# Substitutions in a minibinder against an N4 Gp49/Sf6 Gp66 family protein

The target is an N4 Gp49/Sf6 Gp66 family protein from Hyphomicrobiales.

Target sequence: MVDGTDLARAHASADETKLETELQAKGLTAPRLTPDLIDACIVSEAYHVFPGTTLTVCALTLRNGFIVTGTSAAASPENFDRSIGEQIARKNAREQIWAFEGYLLRERLSAAQAEARGQDDAVRVA

Starting binder sequence: MTFNEVAEKVEEQYPKPEDAEEAAVLVTLLYIAENSPNPAQRRASAERLKELEKQGKAKRFLRR

Modelled complex:
């Protein structure tokens, strides 16, 4: 819920470290980032290869409207392949989505921990 | 503008292969500045383009 998210944001720094440790210890990473989840964020992709070079740039538009880009270049021109260059450029752009989605997952887990602490406190106080 | 249209616009000013890495940065910034639905992202890219223009590292692509 929106209010729970705001509260978790106010407490994020100290609780994030404890939450991460507890999740690791319990193996409770059931909501995991997967390639399918990352790819579901992408709504369009575009490519360009610069003439006379091995340089490819990829732009990915995400579901939330944000655009990420990545590039690739072959170390040796004789190893350049446009399809492979596009795949690498896309992978490099896509890595930014992993970082964004990892942050969002931690925010959700941090919010869930804050709610669980509130329930634990209520039980103890009672 | 499409991504290829942006790339072609930049390549008209930076046609040499040795400039391609600089051109790719400009394509990225210009594409985002003109096409991102995210206002903060558009503004950040536009500001970066203007900064590069002031430093003499980029031709002028944005005037409005």
């Amino acid at each position: 819920m929106v209010d729970g998210t705001d509260l978790a944001r106010a407490h994020a720094s100290a609780d994030e470290t404890k939450l991460e440790t507890e999740l690791q210890a319990k193996g409770l990473t059931a909501p995991r980032l997967t390639p399918d989840l990352i790819d579901a964020c992408i709504v369009s992709e575009a490519y360009h290869v610069f003439p006379g070079t091995t340089l490819t740039v990829c732009a990915l538009t995400l579901r939330n409207g944000f655009i990420v880009t990545g590039t690739s270049a072959a170390a040796s021109p004789e190893n350049f392949d446009r399809s492979i260059g596009e795949q690498i450029a896309r992978k490099n752009a896509r890595e930014q989505i992993w970082a964004f989605e990892g942050y969002l997952l931690r925010e959700r887990l941090s919010a869930a921990q804050a709610e669980a602490r509130g329930q634990d406190d209520a039980v103890r106080v009672a | 503008m499409t991504f290829n249209e942006v790339a072609e616009k930049v390549e008209e000013q930076y046609p040499k292969p040795e400039d391609a890495e600089e051109a790719a940065v400009l394509v990225t910034l210009l594409y985002i500045a003109e096409n991102s639905p995210n206002p903060a992202q558009r503004r950040a890219s536009a500001e970066r383009l203007k900064e590069l223009e002031k430093q003499g590292k980029a031709k002028r692509f944005l005037r409005r």

All structures and binding effects described here are predicted by computation, and none is measured in the laboratory.

## Round 1: Pro17Asp

Binder Pro17, in helix 2, rests against Gly52 in a target loop. Replacing it with aspartate is predicted to be harmful, so the starting design remains the incumbent, the best design so far.

Asp17 keeps the Gly52 contact and also reaches the target's Thr53. The added contact may not make up for losing proline's rigidity or for placing a charge where a nonpolar ring sat.

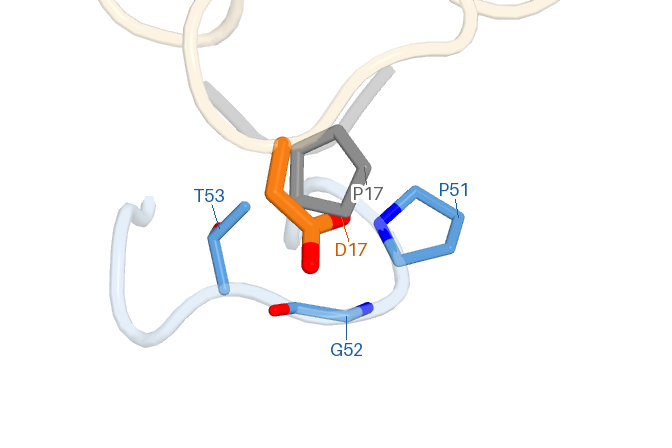
Pro17Asp beside target Pro51, Gly52 and Thr53, with the old side chain in gray, the new one in orange and target residues in blue. Each close-up shows one of several predicted models, with close polar atoms joined by dashes; the text goes by what most predictions agree on, which may be fewer bonds.

## Round 2: Asn38Phe

Asn38 lies in the binder loop after helix 2 and touches the target's Phe66. With phenylalanine here, the design is about as likely to bind, by the model, and the incumbent stays.

The ring spreads across target Asn64, Gly65 and Phe66, while binder Phe3 loses target His48 and binder Ser36 loses target Ile67. These gains and losses may cancel.

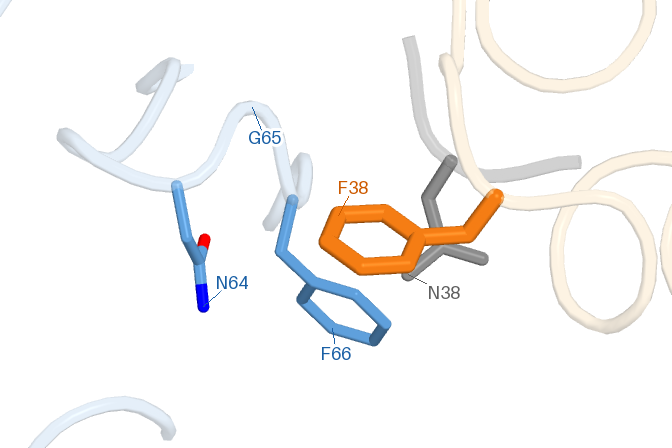
Asn38Phe with target Asn64, Gly65 and Phe66.

## Round 3: Glu21Gln

Glu21, in binder helix 2, only grazes the target's Leu55. Exchanging it for glutamine is predicted to be harmless but brings no advantage, and it is not kept.

Gln21 settles against Leu55, and binder Ser36 gains a hydrogen bond to the backbone of target Gly65. A neutral amide should suit a leucine neighbor better than a carboxylate does, but the difference seems to matter little at this edge of the interface.

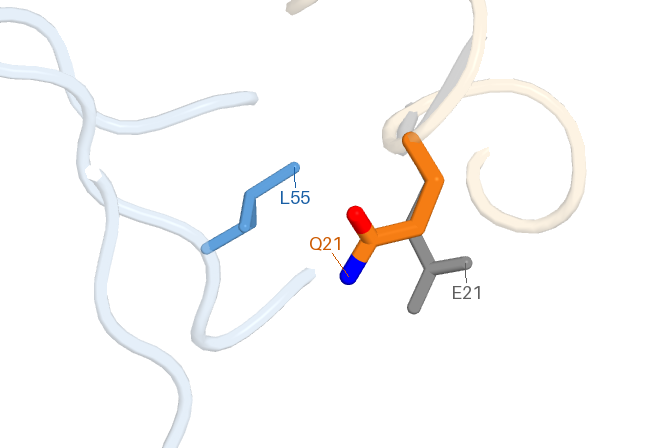
Glu21Gln next to target Leu55.

## Round 4: Ala20Thr

Ala20 is one of several residues in binder helix 2 that lie against the target's Phe50. The threonine variant is inferior to the incumbent by the score and is discarded.

Thr20 meets target Thr53 and Leu55 instead of Phe50. Binder Pro17 also loses Gly52, and binder Glu11 no longer lies closely against His48. The branched side chain probably needs more room than a methyl group and disturbs the fit along this target loop.

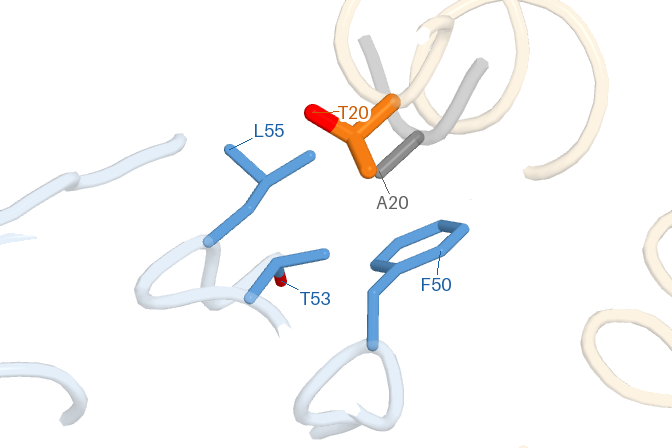
Ala20Thr among target Phe50, Thr53 and Leu55.

## Round 5: Gln41Ser

From helix 3, binder Gln41 touches target Phe66 and Ile67 and forms a hydrogen bond with the Ile67 backbone. Shortening it to serine makes the design less likely to bind, by the model, so glutamine stays.

Ser41 only brushes Phe66, the hydrogen bond disappears, and binder Ser36 loses Ile67 as well. Serine is polar too, but it apparently lacks the length to reach the backbone of this target strand.

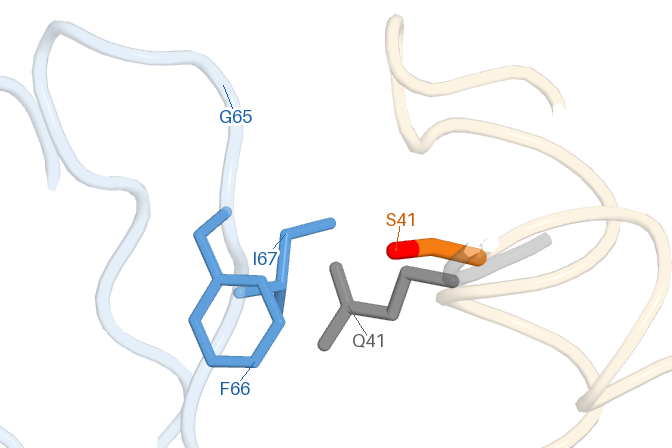
Gln41Ser with target Gly65, Phe66 and Ile67.

## Round 6: Glu11Tyr

Glu11, in binder helix 1, hydrogen-bonds to the target's His48 and lies against His48, Phe50 and Pro51. Tyrosine in its place is predicted to be harmful, and the incumbent is unchanged.

Tyr11 retains only the Pro51 contact. Its large ring may be awkward to fit here, although one substitution cannot show whether bulk or the lost contacts are responsible.

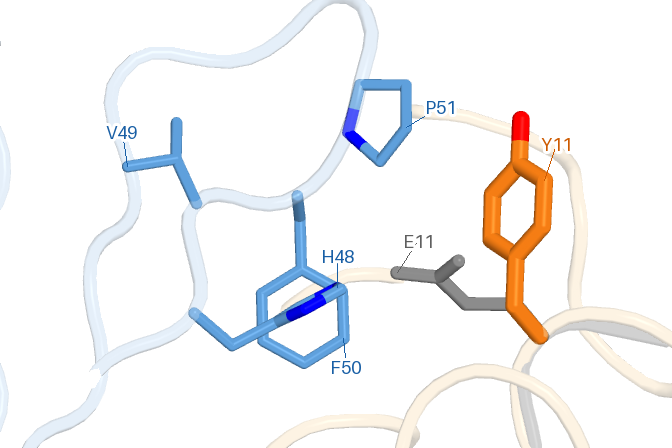
Glu11Tyr near target His48, Val49, Phe50 and Pro51.

## Round 7: Ala7Ile

Binder Ala7, one helical turn before Glu11, presents its methyl group to the target's His48. The isoleucine variant is superior by the score and becomes the new incumbent.

Ile7 has the same partner, His48, while binder Phe3 gives up its His48 contact and binder Ser36 loses Ile67. The contacts alone do not explain the gain. Plausibly, the larger hydrophobic side chain covers the histidine ring more fully than alanine can.

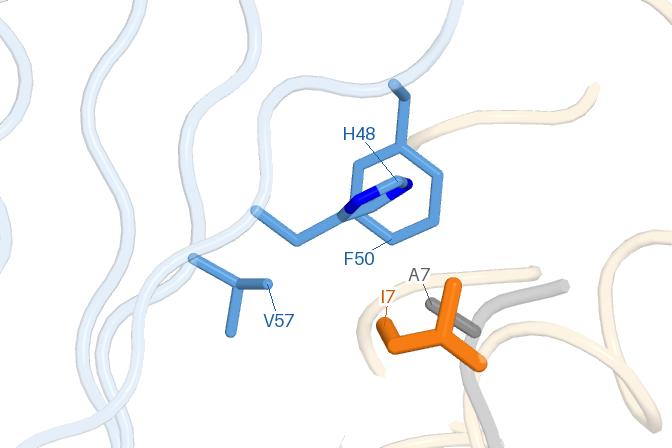
Ala7Ile with target His48, Phe50 and Val57.

## Round 8: Lys16Asp

Lys16 sits in the binder loop between helices 1 and 2 and has no persistent partner on the target. Reversing its charge with aspartate is predicted to be harmless, with no benefit, so the Ala7Ile design remains the incumbent.

Asp16 likewise stays clear of the target, which probably explains why the sign of the charge matters so little.

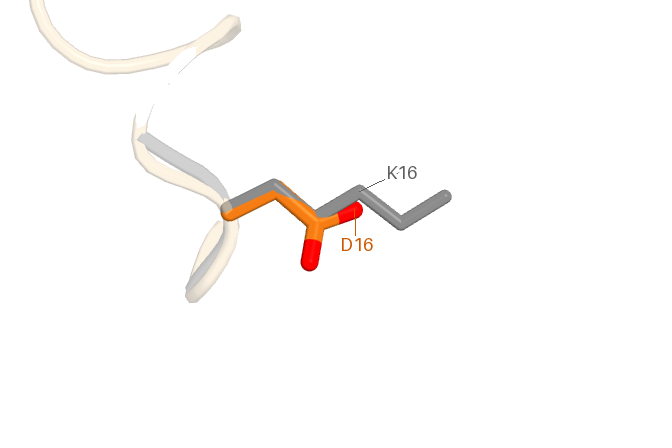
Lys16Asp, with no target residue close enough to be drawn.

## Round 9: Val27Tyr

Val27, in binder helix 2, leans on the ring of the target's Phe50. With tyrosine at this position, the design is far less likely to bind, by the model, and is rejected.

The variant cannot be placed reliably on the target, so its contacts are unknown. A likely explanation is that a space suited to valine cannot take a second aromatic ring beside Phe50.

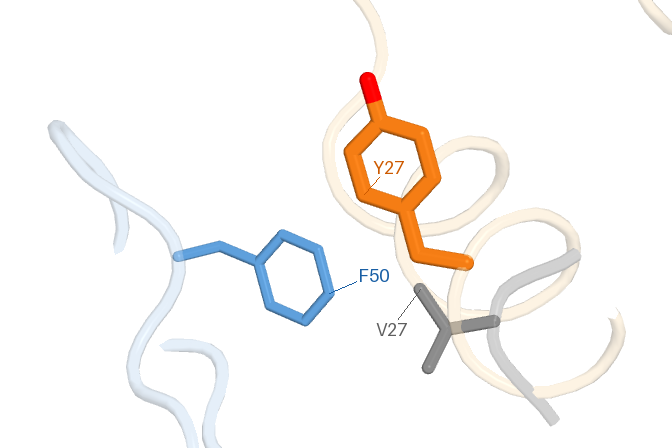
Val27Tyr beside target Phe50.

## Round 10: Val27Ala

The same binder valine, which touches target Phe50, is now trimmed to alanine. The result is inferior to the incumbent by the score, though less severely than with tyrosine, and Val27 is retained.

Ala27 makes no lasting contact with the target. Together, the two variants suggest a preference for intermediate size: alanine falls short of Phe50, and tyrosine probably crowds it.

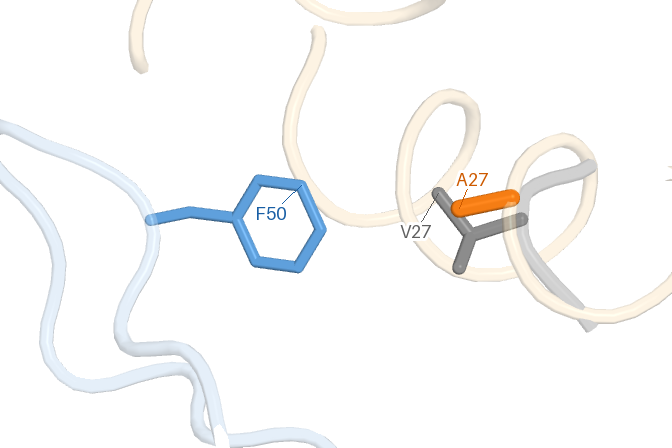
Val27Ala beside target Phe50.

## Round 11: Glu11Met

In the incumbent, binder Glu11 still hydrogen-bonds to target His48 and touches His48, Phe50 and Pro51. Methionine here is predicted to be harmless, though no better, and is not adopted.

Met11 keeps Phe50 and Pro51 but leaves His48, and binder Val27 loses Phe50. The hydrogen bond therefore seems dispensable, at least with Ile7 present.

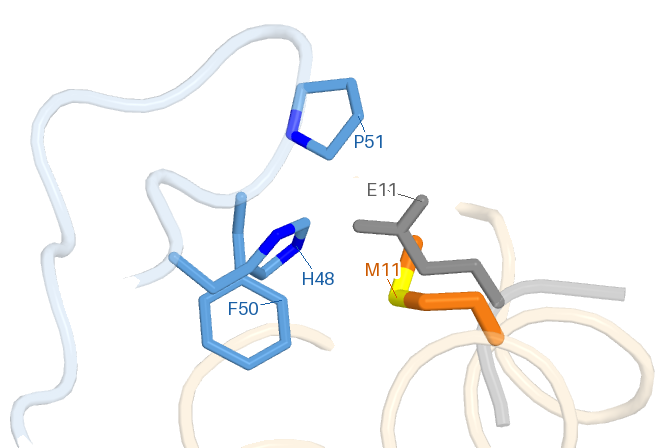
Glu11Met with target His48, Phe50 and Pro51.

## Round 12: Phe3Leu

Near the start of helix 1, binder Phe3 covers target Ala46, Tyr47 and Ala59, all in strands. Substituting leucine is predicted to be very harmful, and the incumbent stands.

No trustworthy arrangement of the complex emerges. Leucine is also hydrophobic, so the broad, flat shape of phenylalanine is probably what matters. The small target alanines may leave a shallow hollow that a ring fills well.

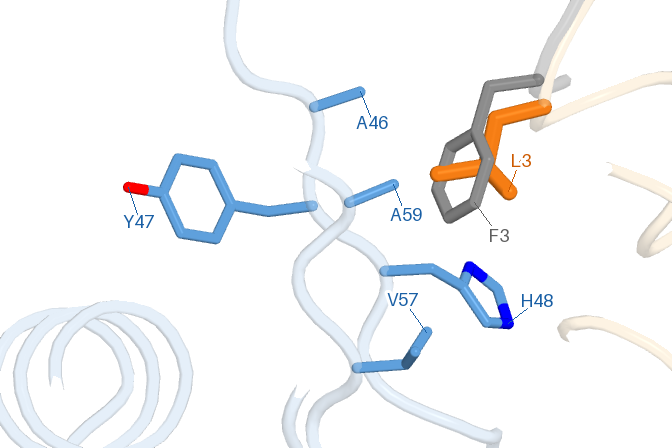
Phe3Leu against target Ala46, Tyr47, His48, Val57 and Ala59.

## Round 13: Ala24Lys

Binder Ala24 lies between Ala20 and Val27 on one face of helix 2 and, like them, touches target Phe50. The lysine variant is far inferior by the score, so alanine stays.

The model finds no dependable way to seat this binder on the target. A long, charged side chain would probably collide with the surface around Phe50 or bury its charge there.

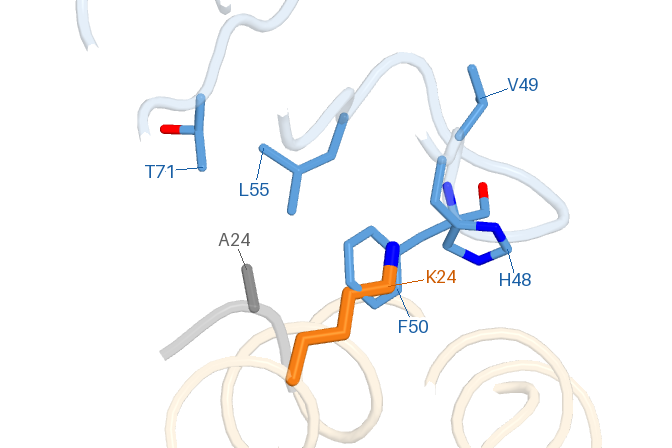
Ala24Lys, laid onto the earlier design's pose, with target His48, Val49, Phe50, Leu55 and Thr71.

## Round 14: Glu11Gln

Glutamine replaces binder Glu11, removing the charge from the side chain that bonds to target His48 and also touches Phe50 and Pro51. By the model, the variant is neither more nor less likely to bind, and the incumbent is kept.

Gln11 preserves the His48 hydrogen bond and the Phe50 contact. Elsewhere, binder Val27 loses Phe50, and binder Ser36 bonds to the backbone of target Gly65. The negative charge appears unnecessary.

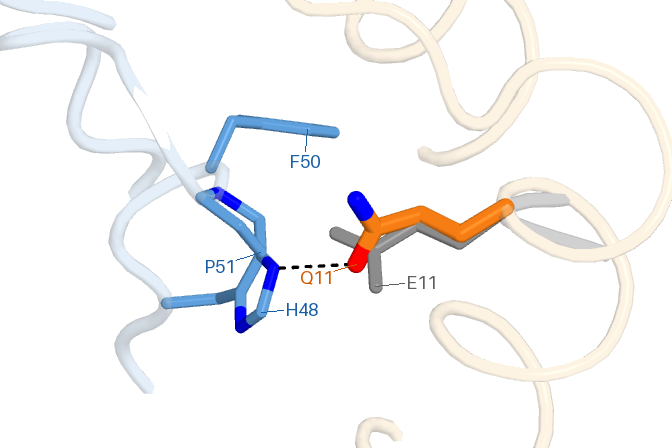
Glu11Gln with target His48, Phe50 and Pro51.

## Round 15: Pro37Gly

Pro37, in the binder loop between helices 2 and 3, rests against the target's Gly65. Changing it to glycine makes the design far more likely to bind, by the model, and this variant, which also carries Ile7, becomes the incumbent.

Gly37 forms a backbone-to-backbone hydrogen bond with Gly65, and binder Ser36 bonds to the same residue's backbone. Proline has no amide hydrogen and restricts the chain, whereas glycine supplies a donor and may let the loop fit the target strand. The Ser36 bond appears without benefit in rounds 3 and 14, so the gain more likely comes from Gly37 itself.

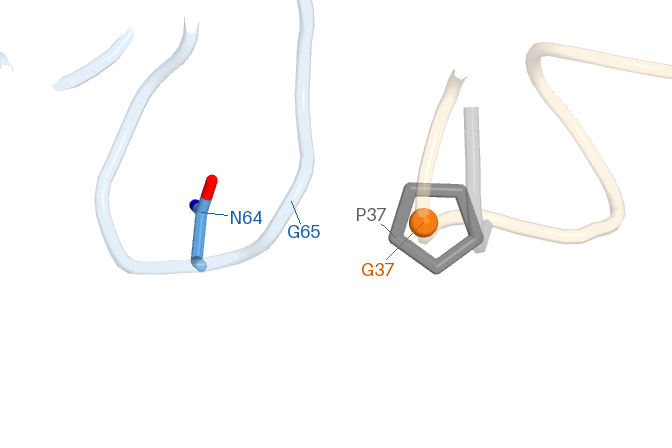
Pro37Gly next to target Asn64 and Gly65.

## Round 16: Glu11His

Histidine takes the place of binder Glu11, whose target partners remain His48, Phe50 and Pro51. The variant is level with the incumbent by the score and is not carried forward.

His11 only skims Pro51, while binder Ser36 regains target Ile67. Since losing nearly all of Glu11's contacts costs nothing evident here, lost contacts are a poor explanation for round 6. Tyrosine's size may be responsible, or the absence of Ile7 in that design.

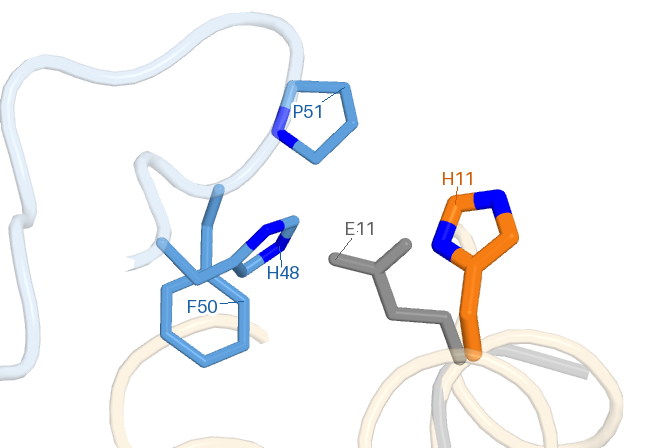
Glu11His with target His48, Phe50 and Pro51.

## The resulting design

The best design carries Ala7Ile and Pro37Gly. It is far superior to the starting design by the score, and its interface is predicted with confidence.

Final binder sequence: MTFNEVIEKVEEQYPKPEDAEEAAVLVTLLYIAENSGNPAQRRASAERLKELEKQGKAKRFLRR

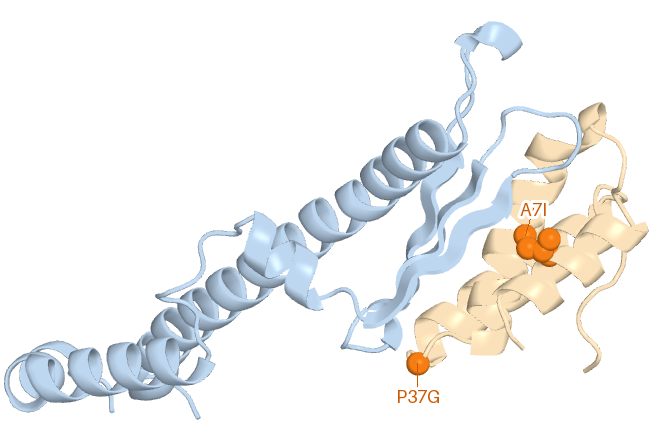
The whole final complex, with the target in pale blue, the binder in pale orange and the side chains that differ from the start as orange spheres.

## What this target wants from a binder

On binder helix 1, the predictions favor an aromatic ring at position 3, over target Ala46, Tyr47, Val57 and Ala59, and a substantial hydrophobic side chain such as isoleucine at position 7, against target His48.

Around target Phe50, they favor a close fit from helix 2, with alanine at positions 20 and 24 and valine at 27. Binder Pro17 is preferred to aspartate beside target Gly52. Binder Thr28 hydrogen-bonds to target Thr69, and binder Tyr31 and Ile32 cover target Ile67, but these three positions are untested.

Along the target strand from Gly65 to Ile67, the predictions favor hydrogen bonds to the backbone, made by glycine at binder position 37 and by a long polar side chain, glutamine, at 41.

Binder positions 16, 21 and 38 tolerate the substitutions tried, and position 11 accepts methionine, glutamine or histidine, though tyrosine is disfavored. The predictions argue most strongly against crowding target Phe50, removing the ring at binder position 3 and leaving proline at position 37.